The site on this Cryptococcaceae glutaredoxin posed a mixed chemical problem. It offered exposed tyrosine rings, which can both pack and form hydrogen bonds, beside a charged lysine and several small polar groups. A binder had to cover the rings while finding partners for the polar atoms it shielded from water.

The target sequence: MSASLLNRMSLRLASLAAHLRPAPRFAPRYFASTRTIGQSTSNAMSNDIKAFVDKTIADNKVVVFSKSYCPYCKRAKQYLAEDTSDVLVLELDEREDGSQIQAYLPTLSGFSTVPQIFINKESIGGSSDLLKLSHDQVKAKIAA

The starting design, a 68-residue helical minibinder: LREIIRTIRRIIRVIRNIREDRRELREAAANGQGTPEERRQRIETIEHLRRMLRRLIRQLYMLMLAAA

Predicted structure:
């Protein structure tokens, strides 16, 4: 009984040691070849997320990545509502892929919190960044 | 009964959101990421969620009393 627990720990350590060493200089031997595609599955999910987010931003004049319970997100949505009725809101807490979307956004905006506001493909930033813009400036960005 | 179940589902969701936001706060701190302002915003959002949870728990109690 106690030996099976130690065996699992021993097997884990041996397996970990074999995989912790980076591939030798023949990195392409990835196993590598086809099995590493399995590791790419998590990266492939990121690529699917990248494509979705990029298209969403490209296809919609105003996009807000939000969480439905976030007071800063509510403030941003209310501010934008004075300037346009055409705002696409993605509530990341209500989506299965929400954490993956949020993990991708820093590559576009440079920060990780919500809200994240995009107007005409340009990252405006978060709530405080949006509120620095007058309503006339916001409308000008929408019209551009 | 439907309202009780709906309220329980909201409570579960709020608890999940609190757990997730706390995890994000810990991970940002461990990685040295996030500005002080971003950290403050996460903390304030977690406190907002806790207030929501207390309200939902009171609502559930009242619904259960009404159904008795």
């Amino acid at each position: 009984m106690s030996a099976s627990l130690l065996n699992r720990m021993s097997l884990r350590l041996a397996s970990l040691a074999a995989h912790l060493r980076p591939a030798p200089r023949f990195a392409p031997r990835y196993f590598a070849s086809t099995r590493t595609i399995g590791q790419s599955t998590s990266n492939a999910m990121s690529n699917d997320i990248k494509a979705f987010v990029d298209k969403t931003i490209a296809d919609n004049k105003v996009v807000v990545f939000s969480k439905s319970y976030c007071p800063y997100c509510k403030r941003a949505k209310q501010y934008l509502a004075e300037d346009t009725s055409d705002v696409l809101v993605l509530e990341l807490d209500e989506r299965e892929d929400g954490s993956q979307i949020q993990a991708y956004l820093p590559t576009l905006s440079g920060f990780s919190t919500v809200p994240q506001i995009f107007i005409n493909k340009e990252s405006i930033g978060g709530s405080s960044d949006l509120l620095k813009l007058s309503h006339d400036q916001v409308k000008a960005k929408i019209a551009a | 009964l439907r309202e009780i179940i709906r309220t329980i589902r909201r409570i579960i969701r709020v608890i999940r959101n609190i757990r997730e936001d706390r995890r994000e706060l810990r991970e940002a701190a461990a990685n040295g990421q996030g500005t002080p302002e971003e950290r403050r915003q996460r903390i304030e959002t977690i406190e907002h969620l806790r207030r929501m949870l207390r309200r939902l728990i009171r609502q559930l109690y009242m619904l259960m009393l009404a159904a008795a």

Nothing was measured in a lab: every structure and outcome here was computed.

The first variant carried E38H, in the binder's second helix, where the glutamate had packed against target T113. The predicted effect was improved engagement of the target. The binder shifted, and H38 reached target F111 as well as T113. Binder Q41 also gained a hydrogen bond to target S128, and binder T45 met target C70. A ring may suit this partly aromatic patch better than a carboxylate, though the shift could share the credit. H38 was carried forward.

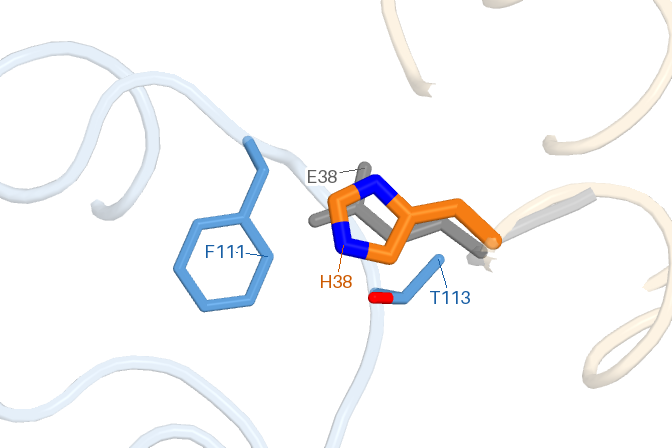
E38H near target F111 and T113, with the old binder laid onto the new pose, the old side chain gray, the new one orange and target residues blue. Here and below, any dashes link polar atoms that lie close in one sampled model; the discussion ignores those that don't recur across predictions.

M52I replaced a second-helix methionine that only grazed target Y69. This variant was predicted to lose affinity against the best design so far. I52 made no lasting contact, although binder I4 picked up target M9. The shorter, branched side chain may have lacked methionine's reach, and M52 stayed.

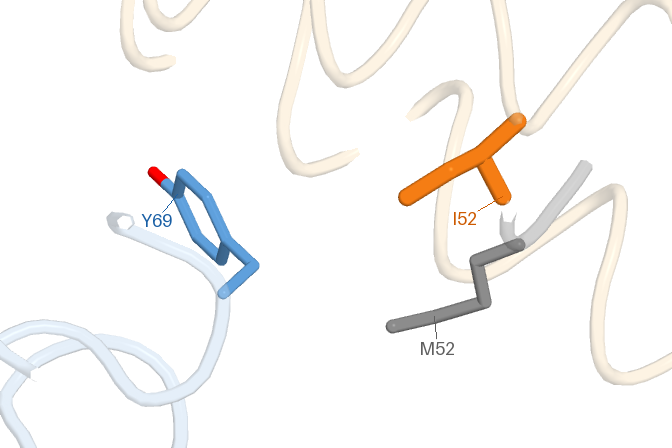
M52I beside target Y69.

One turn earlier in that helix, L49Y replaced a leucine packed against target Y69. Predicted binding was severely impaired, and the complex could not be modelled with confidence. A large, rigid ring may not fit the space that leucine filled, so L49 was retained.

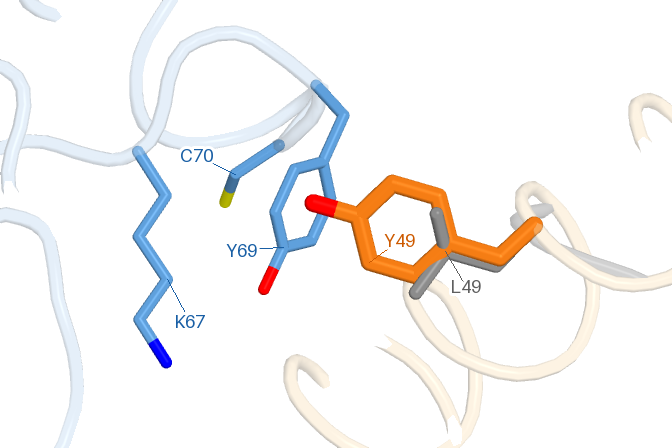
L49Y with target K67, Y69 and C70, the variant laid onto the earlier design's pose.

H48Y changed the neighboring histidine, which rested on target P71. Modelling suggested that it greatly hindered recognition, leaving no reliable placement for the binder. Tyrosine often stacks well on proline, but its extra length may have been hard to accommodate here. H48 remained.

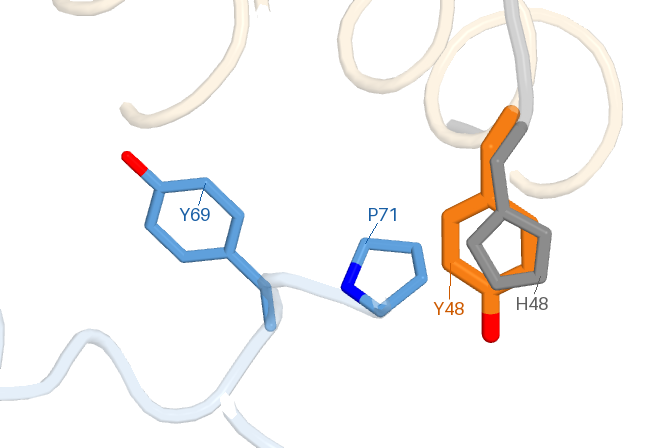
H48Y near target Y69 and P71.

The next variant combined N17S, E24Y and H38E. In the first helix, N17 had packed on target Y69, while E24 formed a salt bridge with target K67 and a hydrogen bond with target Q102. H38 had covered target F111 and T113. The predicted interaction was far weaker than that of the best design so far, with no dependable pose. Three contact points had changed together, so none could be blamed alone, and none of the replacements was kept.

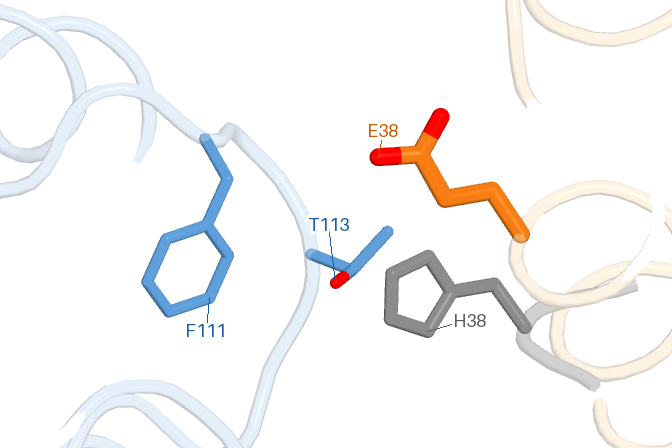
H38E beside target F111 and T113.

E24R alone reversed the charge of the binder residue paired with target K67. Its computed effect was reduced engagement. R24 formed hydrogen bonds with target S99 and Q102 and packed against the latter, but it also brought a positive charge close to K67. The added contacts apparently could not repay the exchange of attraction for repulsion, and E24 stayed.

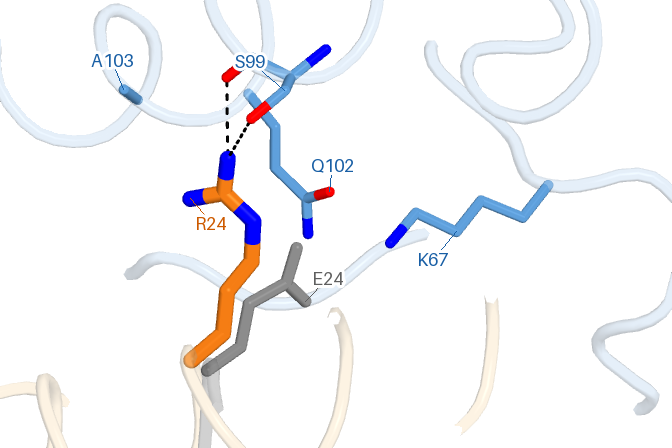
E24R among target K67, S99, Q102 and A103.

N17V put valine in place of the asparagine lying against target Y69. The variant was expected to lose much of its affinity, and no trustworthy pose emerged. Valine branches close to the backbone and lacks an amide, so either shape or polarity could have mattered. N17 was retained.

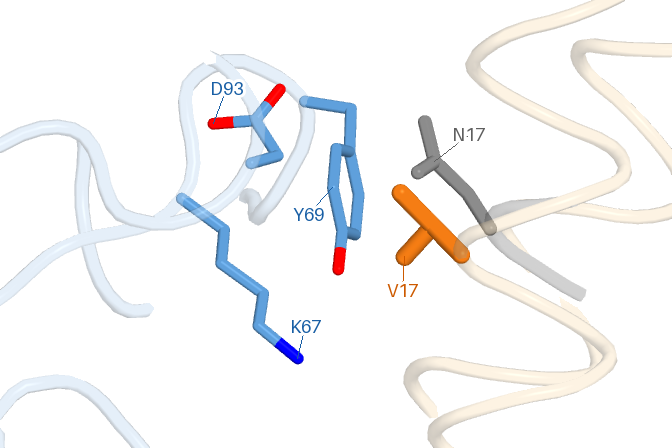
N17V with target K67, Y69 and D93.

D21N, E24I and E37P came together. First-helix D21 had formed a salt bridge with target K67, while packing on and hydrogen bonding to target Y69. E24 had engaged target K67 and Q102, and second-helix E37 had a hydrogen bond to target S128. Computed binding was badly impaired, with no convincing arrangement of the complex. Losing both acidic partners of K67 was a plausible cause, but proline could also have disturbed the helix. The set was discarded.

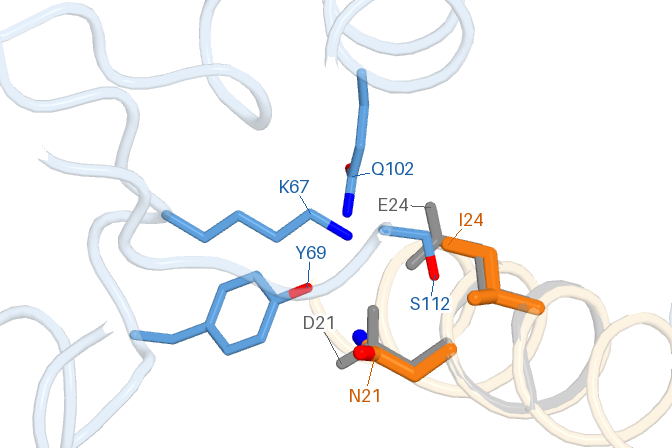
D21N and E24I with target K67, Y69, Q102 and S112, the variant laid onto the earlier design's pose.

L49F placed phenylalanine where the binder's leucine met target Y69. Modelling indicated much poorer recognition and could not settle on a pose. Since this ring lacks tyrosine's hydroxyl, the two results at position 49 pointed to bulk or shape as the shared difficulty. Leucine stayed.

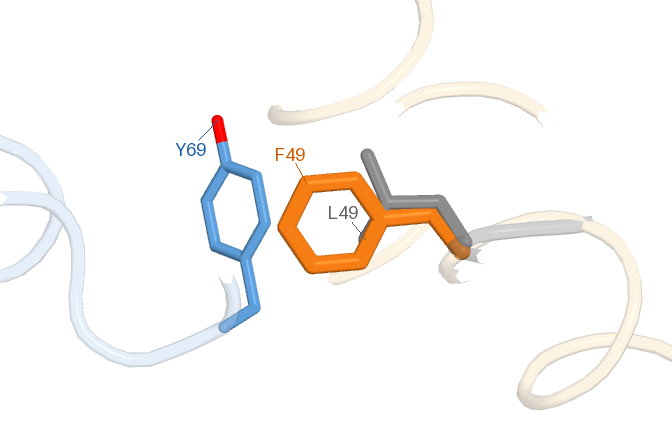
L49F beside target Y69, the variant laid onto the earlier design's pose.

D21E lengthened by one carbon the acid that engaged target K67 and Y69. The predicted interaction gained strength over the best design so far. E21 kept the salt bridge, hydrogen bond and packing, while binder R42 lost its packing on target T113. These contacts did not explain the gain, though a longer side chain might reach the same partners with less strain. E21 joined H38 in the design.

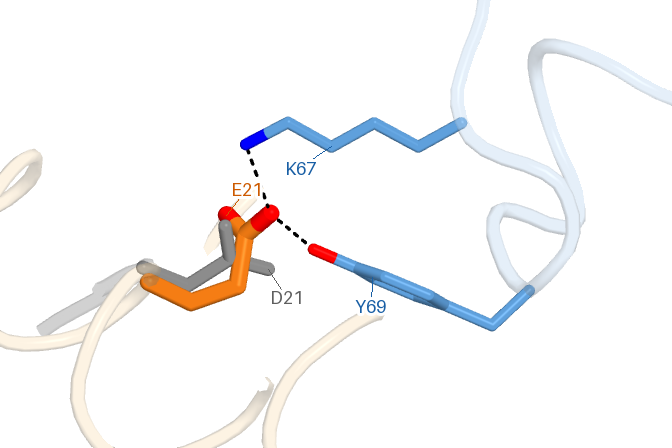
D21E with target K67 and Y69.

T7A, N17S and E24Y were then combined in the first helix. T7 had no regular partner, N17 lay on target Y69, and E24 bonded to target K67 and Q102. Predicted engagement fell sharply, and the binder's position became uncertain. The earlier variant containing N17S and E24Y had fared similarly, which cast suspicion on that pair without separating its members. All three replacements were dropped.

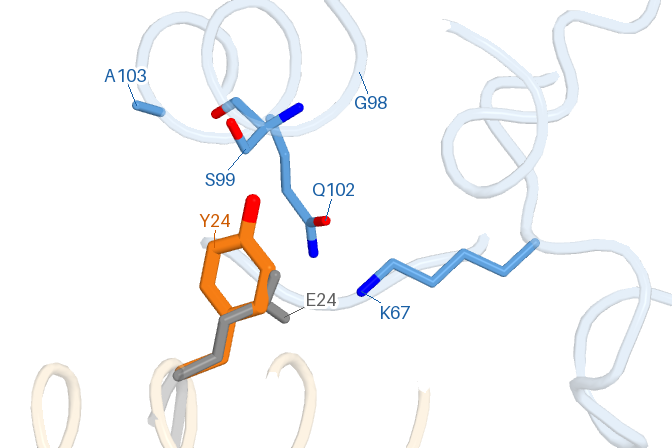
E24Y with target K67, G98, S99, Q102 and A103, the variant laid onto the earlier design's pose.

L49F was tried again, now alongside E21, with the leucine still packed on target Y69. The variant was predicted to suffer a large loss of affinity and gave no credible pose. The longer acid at 21 had apparently made no room for a ring, and L49 remained.

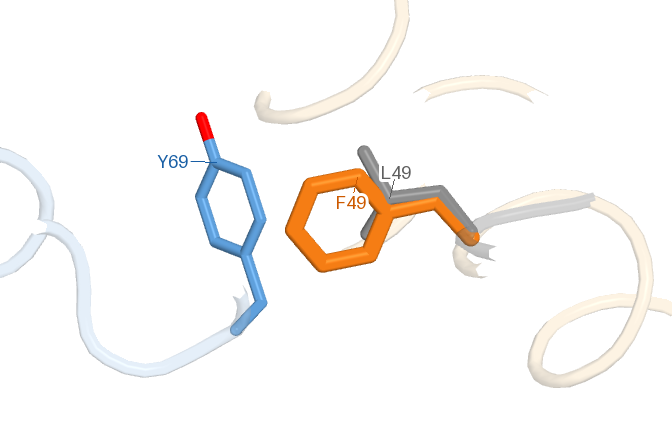
L49F near target Y69, the variant laid onto the earlier design's pose.

Another variant joined A28Y, E44R and H48I. First-helix A28 had brushed target S112, while E44 and H48 packed on target Y72 and P71, respectively. Modelled binding was greatly impaired. In a shifted pose, Y28 packed on S112 and I48 still met P71, but R44 made only glancing contact with Y72. The loosened hold on that tyrosine or the added bulk at 28 may have contributed, but neither was tested alone. None was carried forward.

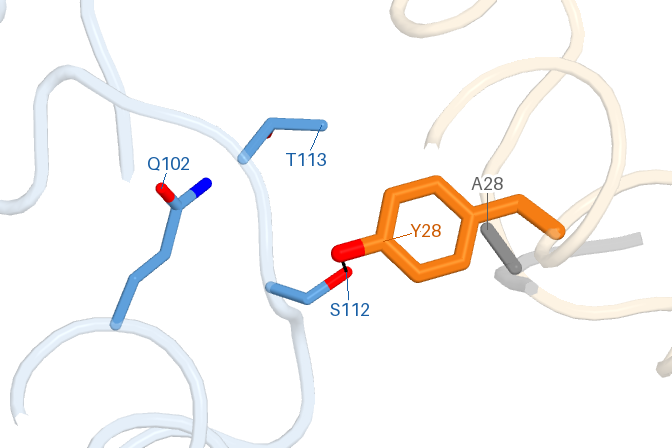
A28Y near target Q102, S112 and T113.

E44D, R50Q and Q59E all lay in the second helix. E44 had packed on target Y72, whereas R50 and Q59 had no persistent contacts. Modelling suggested that the combination enhanced recognition. D44 kept the packing and added a hydrogen bond to Y72. Q50 packed on target L20 and hydrogen bonded to the backbone of target H19, L20 and R21, while E59 stayed clear of the target. Binder R39 also gained bonds to the backbone of target P24, R25 and F26. Lowering the binder's positive charge may have helped it approach this arginine-rich stretch, although no single replacement could be credited. All three were kept.

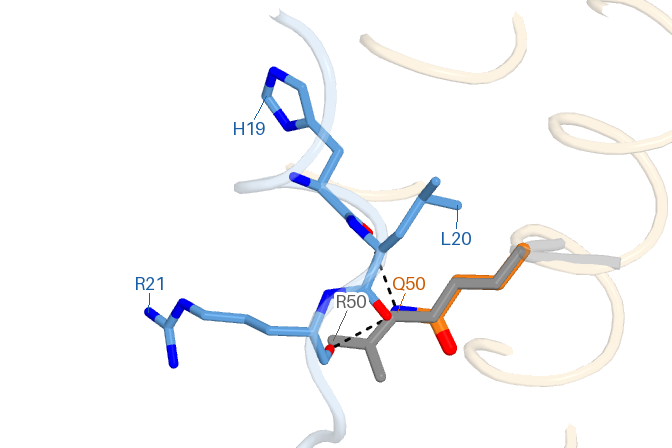
R50Q with target H19, L20 and R21, the old binder laid onto the new pose.

R22A shortened a first-helix arginine that had hydrogen bonded to the backbone of target R21. The computed interaction lost strength against the best design so far. A22 found no partner, the pose shifted, binder I15 lost target L16 and H19, and binder I18 also lost H19. The arginine had probably helped hold this target segment against the first helix, and it was retained.

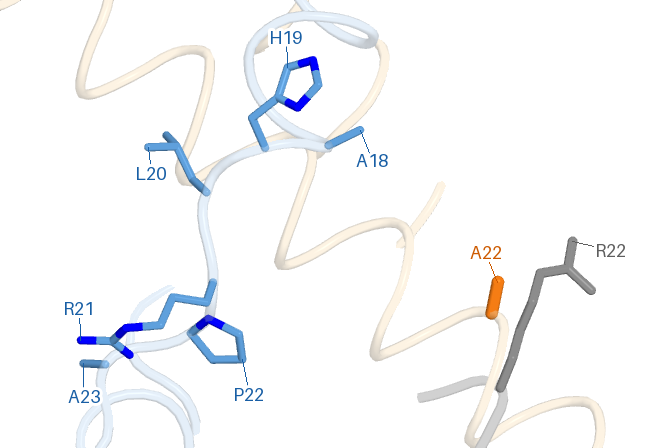
R22A beside target A18, H19, L20, R21, P22 and A23.

A68G changed the binder's terminal residue, which had no steady contact with the target. Predicted engagement was comparable to that of the best design so far. G68 also stayed free, as suited a position outside the interface, and a new contact between binder A29 and target A27 brought no evident benefit. A68 was left in place.

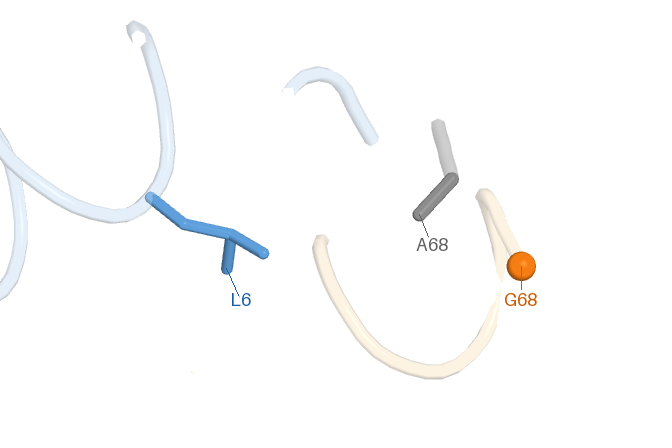
A68G with target L6.

The best design overall carried D21E, E38H, E44D, R50Q and Q59E. It was predicted to bind far better than the start, with a confidently modelled interface.

Its sequence: LREIIRTIRRIIRVIRNIREERRELREAAANGQGTPEHRRQRIDTIEHLQRMLRRLIRELYMLMLAAA

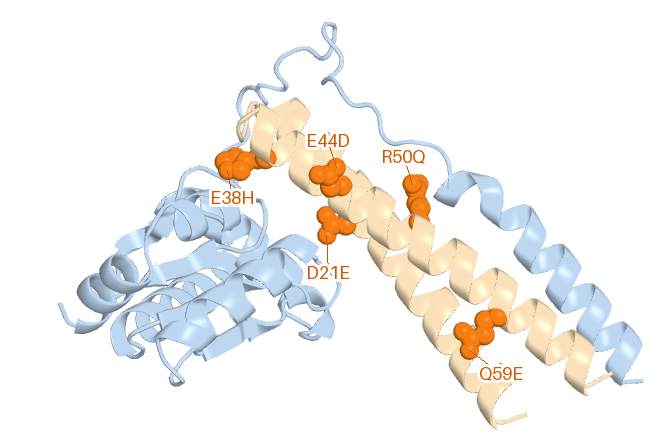
The whole final complex, with the target pale blue, the binder pale orange and side chains that differ from the start as orange spheres.

The predictions favored two acids facing target K67, with glutamate preferred over aspartate at binder position 21 and E24 also reaching target Q102. Around target Y69 and P71, they favored keeping N17, L49, H48 and the lightly touching M52. Histidine suited position 38, beside target F111. Toward the target's N-terminal segment, they favored the long, hydrogen-bonding R22, in a design where R39 and Q50 also bonded to exposed backbone. Q50, like the short acid D44 at target Y72, was supported only as part of a combination. The predictions disfavored a positive charge at 24, aromatic rings at 49, tyrosine at 48, branching near the backbone at 17 or 52, and alanine at 22.